A tryptophan set in a β-strand is the most distinctive residue of the site considered here, on a cupin domain-containing protein from Actinomycetota. The binder is a 74-residue minibinder. All structures and outcomes come from structure prediction, not measurement, and real binding may differ.

Target sequence: MEAVNIFSAENLEGRVDVARALRSTATTMFIYDLAPGQSSSPYHYEYEEEWLLVIEGTIVVRAPDGEHPLERGDLVCFPPGPAGAHKLMNRSESPARTLMFSSSRVPAVSVYPDSDKIAVWPGDDANELIFKRSTAVPWSDGEEGWDKAL

Starting binder sequence: MRQPSSLLPPDAAGPPLLFDLDGTNTLLAQVTKDGTIRVRALAGELTPEDAERVRRLVREHHPDRIREAAERRR

Folding the sequences together gives this model.
Amino acid sequence: MEAVNIFSAENLEGRVDVARALRSTATTMFIYDLAPGQSSSPYHYEYEEEWLLVIEGTIVVRAPDGEHPLERGDLVCFPPGPAGAHKLMNRSESPARTLMFSSSRVPAVSVYPDSDKIAVWPGDDANELIFKRSTAVPWSDGEEGWDKAL
Amino acid sequence: MRQPSSLLPPDAAGPPLLFDLDGTNTLLAQVTKDGTIRVRALAGELTPEDAERVRRLVREHHPDRIREAAERRR
């Protein structure tokens, strides 16, 4: 049995990739350290269920229904889709530490409502695509003859 | 959170850091390969005071990223 101690593990760029360290293939799991003033990401949702545990300090989570202060020991589940949209922010003067994990699969989709973007993560870094959602077209766009069916 | 690996500027020394100081503006800090800290607002305006506050936070809490960039220049 292998184990990772999150308090002694190597922290790279403010995070510990626990799932990779333990060779998980079905989940992602990260420890995130947020310095005062930091946020984890732009406001976004994915089509994976994601869990958040506050290990130390305090954070504010923006969700569709508003902002929620969270403290050590608080646990939250973000459902797939727009209802699970979130942004984590450290508005305190002390470091905060969180654990986040979700199912891991590709291809995957992320949506960024504040900047009107949709991202596709196919599992191949060379083929990652990000679009403005406003550029969406009907399925039939560019399919000659669609409107002429007999 | 997923980040596109192919969209980093060529002079970047790593992924950008995101800051939200008051809930109204998201600030992006990017450490360049020469150790410079560039600050941008993702939306809204960037004041000189907020830019310097973000630089101070980066220096205080991410010194290894800045030190490593400077050492690579030697």

The starting binder has no reliably predicted position on the target. Each mutant carries replacements in the binder and is compared with the working design, the best obtained up to that point.

## Mutant 1

Ser5Ala, Pro15Ala and Phe19Ile are together computed to be unfavorable. They remove a loop hydroxyl, a loop proline and an aromatic ring in the first strand. Neither design is placed reliably, so contacts cannot explain the result, and the starting sequence stays.

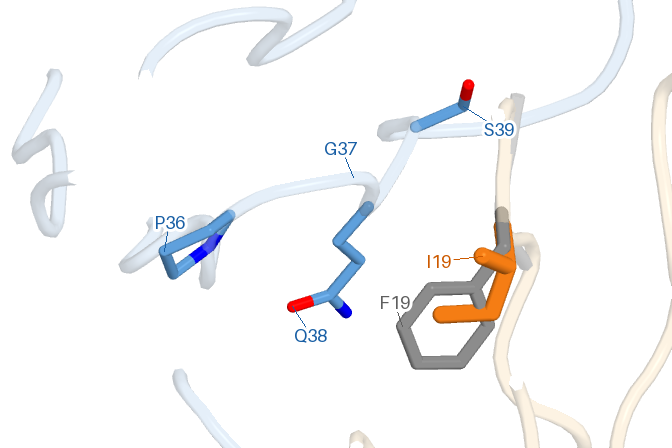
Phe19Ile beside target Pro36 to Ser39, with the old side chain gray, the new one orange and target residues blue. Throughout, dashed lines are the polar contacts of just the one model drawn; some don't hold up in repeat predictions, and the text doesn't count them.

## Mutant 2

The combination of Leu21Ala, Thr26Ser and Leu57Phe is computed to be unfavorable. Side chains shrink in the first and second strands, while one grows in the first helix. The binding mode remains undefined, and the mutant is set aside.

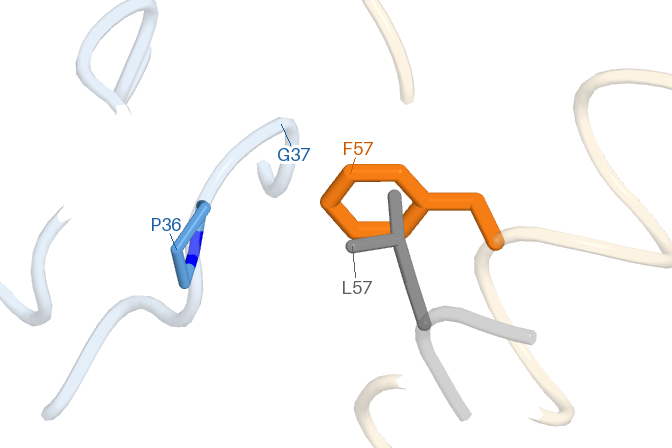
Leu57Phe with target Pro36 and Gly37.

## Mutant 3

For Met1Ser, Phe19Gln and Gly23Glu, the computed effect is unfavorable. The N-terminus, first strand and following loop all become more polar, but there is still no dependable complex to interpret. None of these replacements is kept.

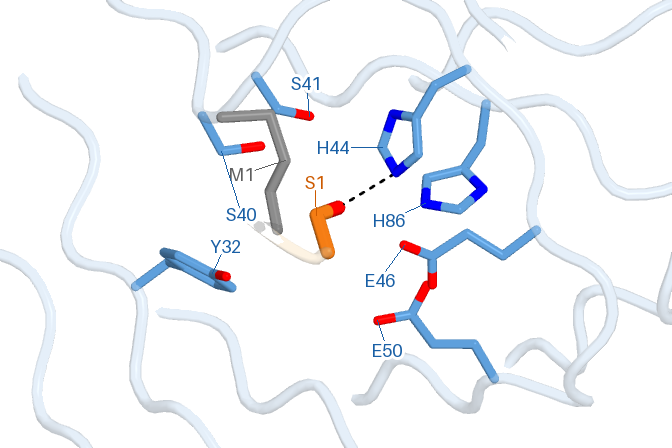
Met1Ser near target Tyr32, Ser41, His44 and Glu46.

## Mutant 4

His61Phe, alone in the first helix, is computed to be favorable and gives the new working design. A defined complex appears, with the phenyl ring resting against target Ala35, Pro36 and Pro95. These loop residues offer a small nonpolar patch, which plausibly suits phenylalanine better than the more polar histidine.

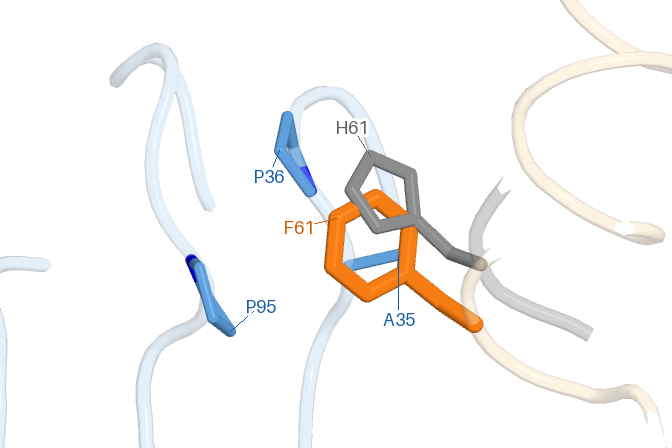
His61Phe with target Ala35, Pro36 and Pro95.

## Mutant 5

Arg2Met, Leu17Ile and Phe61Tyr are computed to be favorable as a group, and all are carried forward. In the first strand, Ile17 lies against target Gln38, which leucine only grazed. Tyr61 covers the same patch as phenylalanine. Met2 retains contact with target Trp121 but gives up arginine's contact with target Ala108 and its hydrogen bonds to target Glu46 and Arg105. The gain comes despite these losses and cannot be assigned to one replacement.

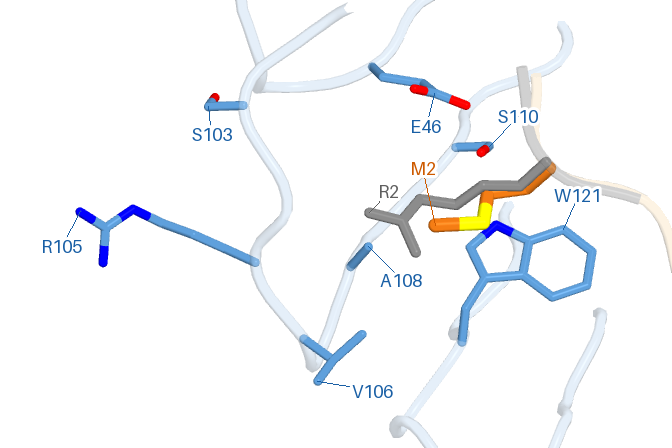
Arg2Met among target Glu46, Arg105, Ala108 and Trp121.

## Mutant 6

Pro4Val, Asp20Lys and Tyr61Leu are computed to be strongly unfavorable and are discarded. The binder no longer has a reliable placement. Asp20, in the first strand, had formed a salt bridge with target Lys87, so lysine here would probably be repelled. Removing the ring at 61 may also matter, whereas Pro4 had only brushed target Trp121 and Glu128.

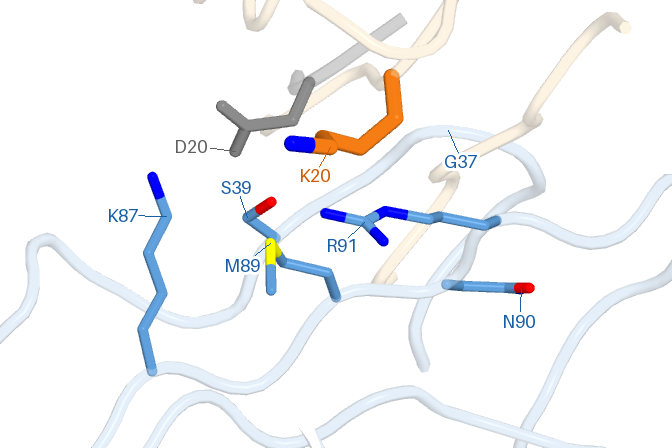
Asp20Lys, laid onto the earlier design's pose, with target Gly37, Ser39, Lys87 and Met89.

## Mutant 7

With Met2Arg, His62Tyr and Asp64Arg, the change is computed to be favorable, and this becomes the working design. Arg2 recovers its earlier contacts. Tyr62, in the loop between the helices, hydrogen-bonds to target Gln38 as histidine did, and also lies over target Glu13 and Gly14. Arg64, in the second helix, rests against target Glu13 and makes a backbone hydrogen bond to it. A positive charge should suit that acidic neighbor better than aspartate, although its contribution is not isolated.

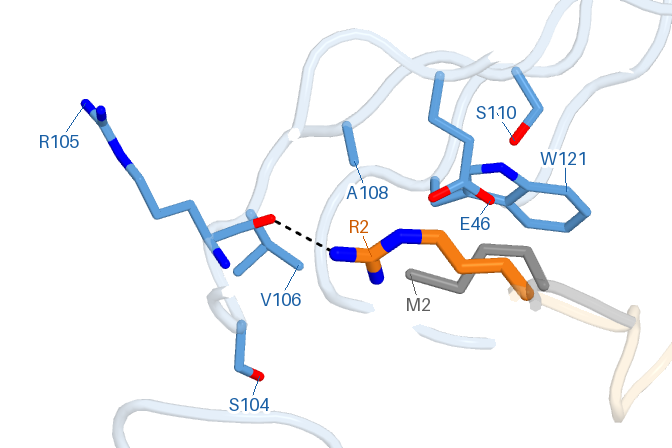
Met2Arg with target Glu46, Arg105, Ala108 and Trp121.

## Mutant 8

A strongly unfavorable effect is computed for Ser5Arg, Tyr61Leu and Tyr62Asn, so the working design stands. The complex is again undefined. Ser5 had hydrogen-bonded to target Asp125 and Glu128, while the tyrosines had covered the target loops around Pro36 and Glu13. Both mutants bearing Leu61 lose their placement, which suggests that a ring is useful there, though each has other replacements.

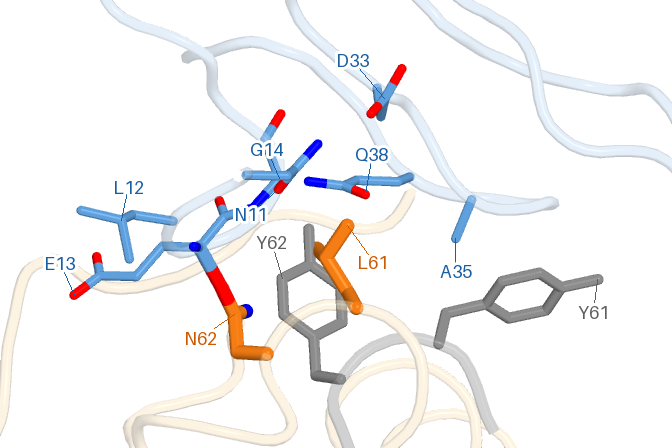
Tyr61Leu and Tyr62Asn near target Glu13, Gly14, Ala35 and Gln38.

## Mutant 9

Phe19Tyr, Asp20Glu and Leu21Gln, adjacent in the first strand, are computed to be unfavorable and are not retained. Tyr19 meets target Gly37 and Gln38 much as phenylalanine did, and Gln21 loses only a marginal contact. Glu20 keeps the backbone hydrogen bond to target Gly37, but swaps aspartate's bonds with target Ser39 and Lys87 for a salt bridge with Arg91 and contact with Met89. The shorter acid may fit this spot better.

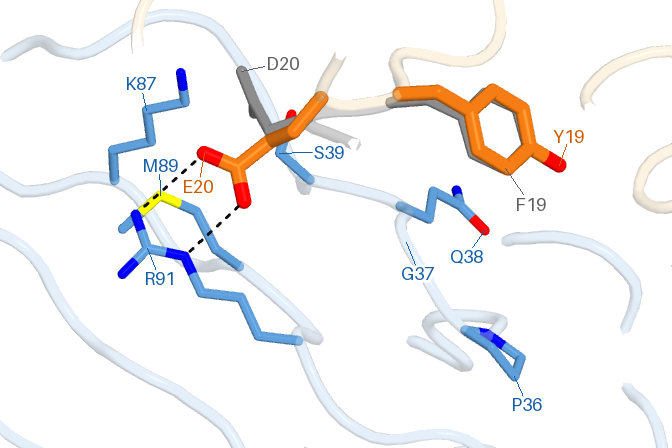
Asp20Glu and Phe19Tyr with target Gly37, Gln38, Ser39, Lys87 and Arg91.

## Mutant 10

Introducing Arg2Tyr, Ser5Tyr and Asp20Trp is computed to be unfavorable, leaving the working design unchanged. Tyr2 sits against target Glu46, Ala108 and Trp121 without arginine's hydrogen bonds. Tyr5 trades serine's side-chain bonds to target Asp125 and Glu128 for one to target Arg15. Trp20 reaches target Met89 and Arg91 but cannot pair with Lys87. The added aromatic surface apparently fails to repay the lost polar contacts.

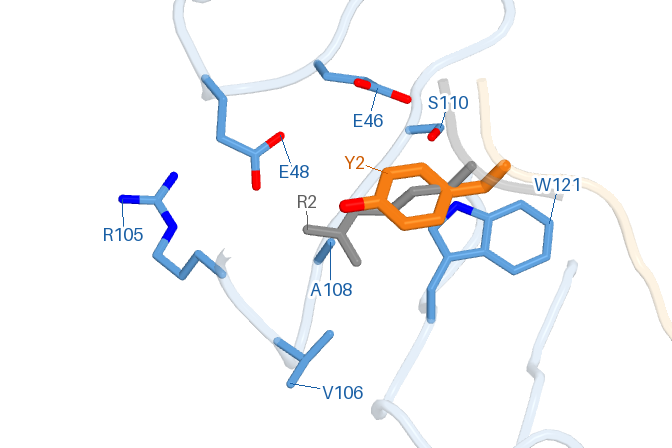
Arg2Tyr with target Glu46, Arg105, Ala108 and Trp121.

## Mutant 11

Leu18Phe, Phe19Trp and Thr26Asp are jointly computed to be favorable and enter the working design. Phe18 preserves the backbone pairing with target Ser39 and the contact with Ser41 and Pro42. The larger ring of Trp19 extends beyond target Gly37 and Gln38 to Ala35. In the second strand, Asp26 forms a salt bridge with target Lys87, which threonine scarcely reached, although it also approaches the acidic target Asp114. Broader coverage and the new charge pair may both help.

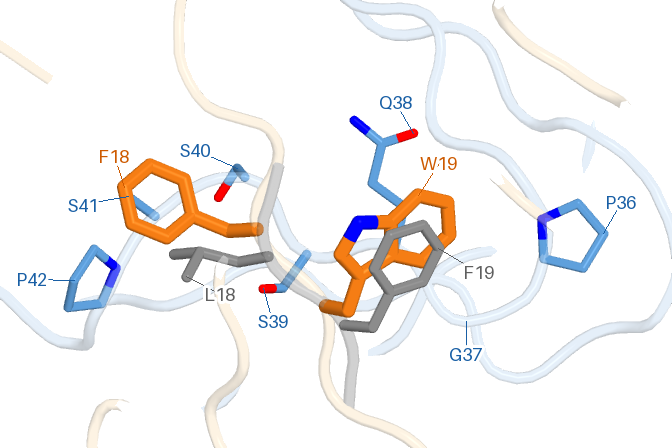
Leu18Phe and Phe19Trp along target Pro36 to Pro42.

## Mutant 12

The computed effect of Gln3Ile, Arg65Glu and Arg73Ala is favorable, and all are adopted. Ile3, in the N-terminal loop, settles against target Arg15, which glutamine touched only lightly, perhaps using the nonpolar part of the arginine side chain. In the second helix, position 73 makes no persistent contact before or after. Glu65 keeps a backbone hydrogen bond to target Glu13 but brings a negative charge near it, so the contacts explain the gain only partly.

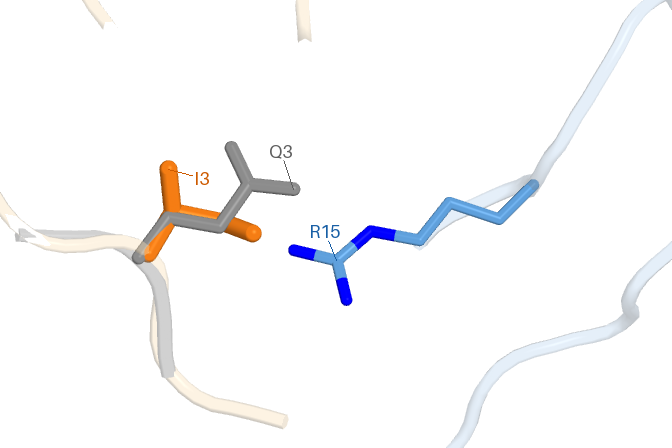
Gln3Ile with target Arg15.

## Mutant 13

Ile3Glu, Pro4Asp and Trp19Gln are computed to be strongly unfavorable and are dropped. Glu3 leaves target Arg15, Asp4 loses proline's contact with target Trp121, and binder Met1 and Ser5 also lose contacts. Gln19 gains hydrogen bonds to the backbone of target Pro36 and Gly37 but no longer covers Ala35. These positions seem to prefer nonpolar surface.

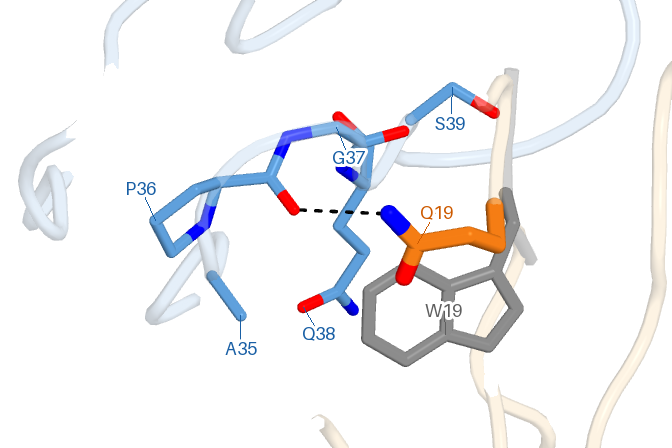
Trp19Gln beside target Ala35 to Ser39.

## Mutant 14

Arg2Ser, Pro4Glu and Asp26Tyr make a set computed to be strongly unfavorable, and it is not kept. Neither Ser2 nor Glu4 stays in contact with the target, whereas both predecessors lay against target Trp121. Tyr26 reaches target Ser40 and Pro42 but forfeits the salt bridge with Lys87. The binder shifts and its Met1 loses contacts, consistent with a loosened N-terminal anchor.

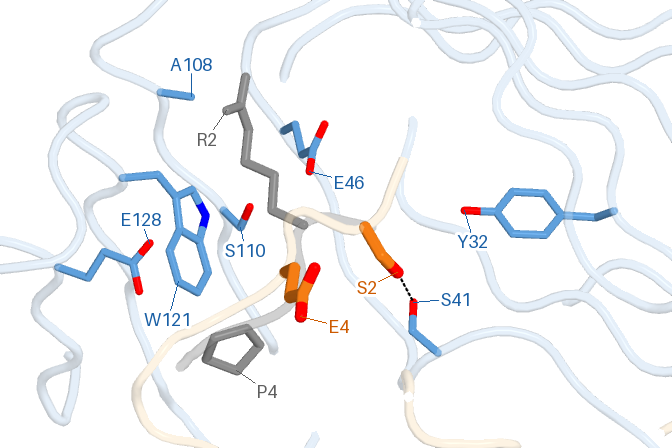
Arg2Ser and Pro4Glu near target Glu46, Ala108, Trp121 and Glu128.

## Mutant 15

For Tyr61His, Tyr62Leu and Arg64Asp, the result is computed to be strongly unfavorable, and the working design is retained. His61 still meets target Ala35 and Pro36 but loses the backbone hydrogen bond to Asn11. Leu62 gives up target Glu13 and Gly14 and cannot hydrogen-bond to Gln38 through its side chain. Arg64 had come to form a salt bridge with target Glu13, where Asp64 now sets acid against acid, a likely part of the penalty.

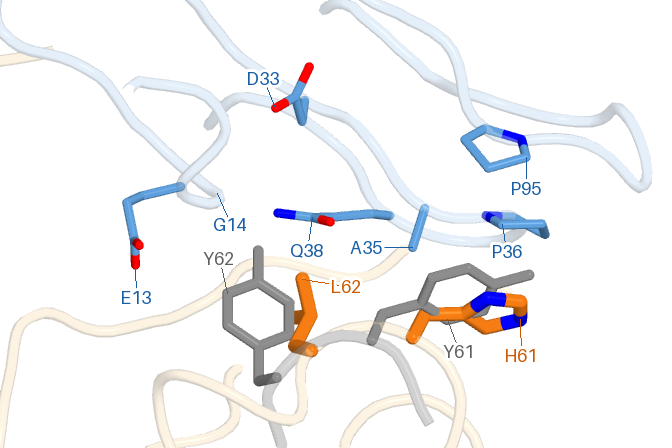
Tyr61His and Tyr62Leu with target Glu13, Gly14, Ala35, Pro36 and Gln38.

## Mutant 16

Ile3Thr, Phe18Gln and Glu65Tyr are computed to be strongly unfavorable and are not carried forward. Thr3 loses target Arg15, and binder Met1 slips away from target Pro42 and Tyr112. Gln18 keeps the backbone pairing and adds hydrogen bonds to target Ser39 and Ser41, while Tyr65 removes the negative charge near target Glu13. The loss of nonpolar bulk at 3 and 18 probably outweighs these apparent benefits.

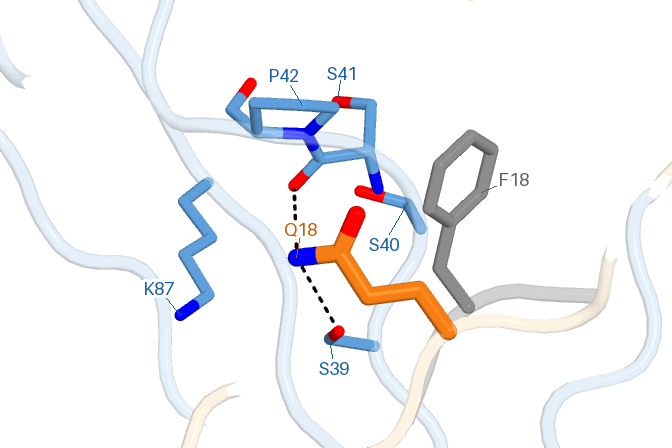
Phe18Gln with target Ser39 to Pro42 and Lys87.

## Mutant 17

The acidic replacements Trp19Asp, Asp26Glu and Arg64Asp are computed to be strongly unfavorable and are discarded. Asp19 only skims the target segment that tryptophan covered, and Asp64 loses arginine's hold on target Asn11 and Glu13. Glu26 preserves the salt bridge with target Lys87, so the other two replacements are the likelier causes.

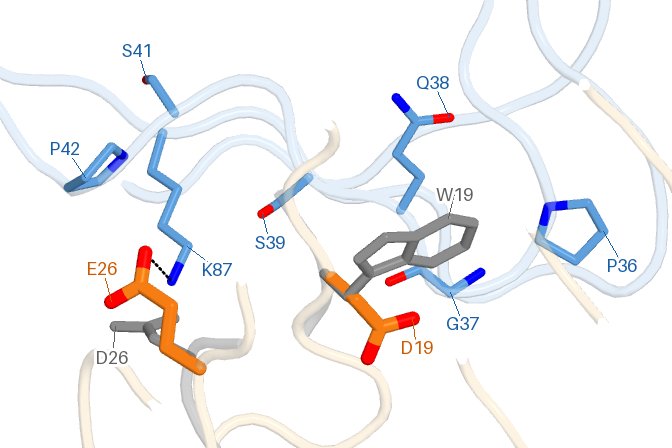
Trp19Asp and Asp26Glu with target Gly37, Gln38, Pro42 and Lys87.

## The final design and the target's preferences

Mutant 12 is the best design overall. It is computed to be far more favorable than the start and has a confidently predicted interface.

Final binder sequence: MRIPSSLLPPDAAGPPIFWDLDGTNDLLAQVTKDGTIRVRALAGELTPEDAERVRRLVREYYPREIREAAERAR

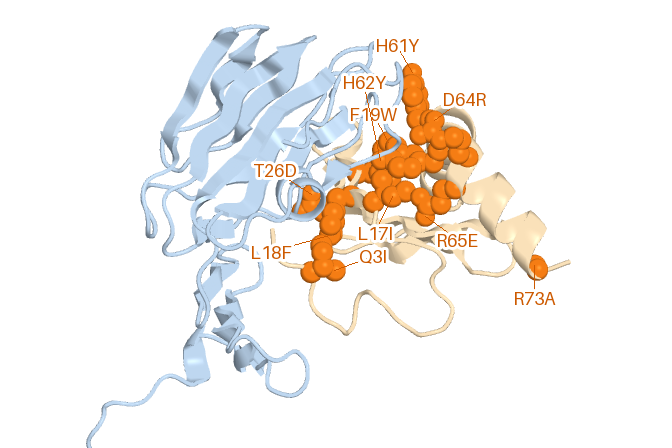
The final complex, with the target pale blue, the binder pale orange and side chains that differ from the start as orange spheres.

The predictions favor a binder strand whose backbone, at 18 and 20, pairs with target Ser39 and Gly37. Along it they favor isoleucine at 17, large aromatics at 18 and 19, and aspartate at 20, which joins an acid at 26 in engaging target Lys87.

On one side, they favor phenylalanine or tyrosine at binder 61 over target Ala35 and Pro36, tyrosine at 62, and arginine at 64 facing target Glu13. On the other, they favor an N-terminal loop with Met1 against target Pro42 and Tyr112, Arg2 and Pro4 against target Trp121, Ile3 against target Arg15, and Ser5 bonded to target Glu128.

They weigh against polar side chains at binder 3, 18 and 19, acids at 4 and 64, lysine at 20, and leucine or histidine at 61. Only His61Phe is tested alone, so the other preferences are inferred from replacements made together.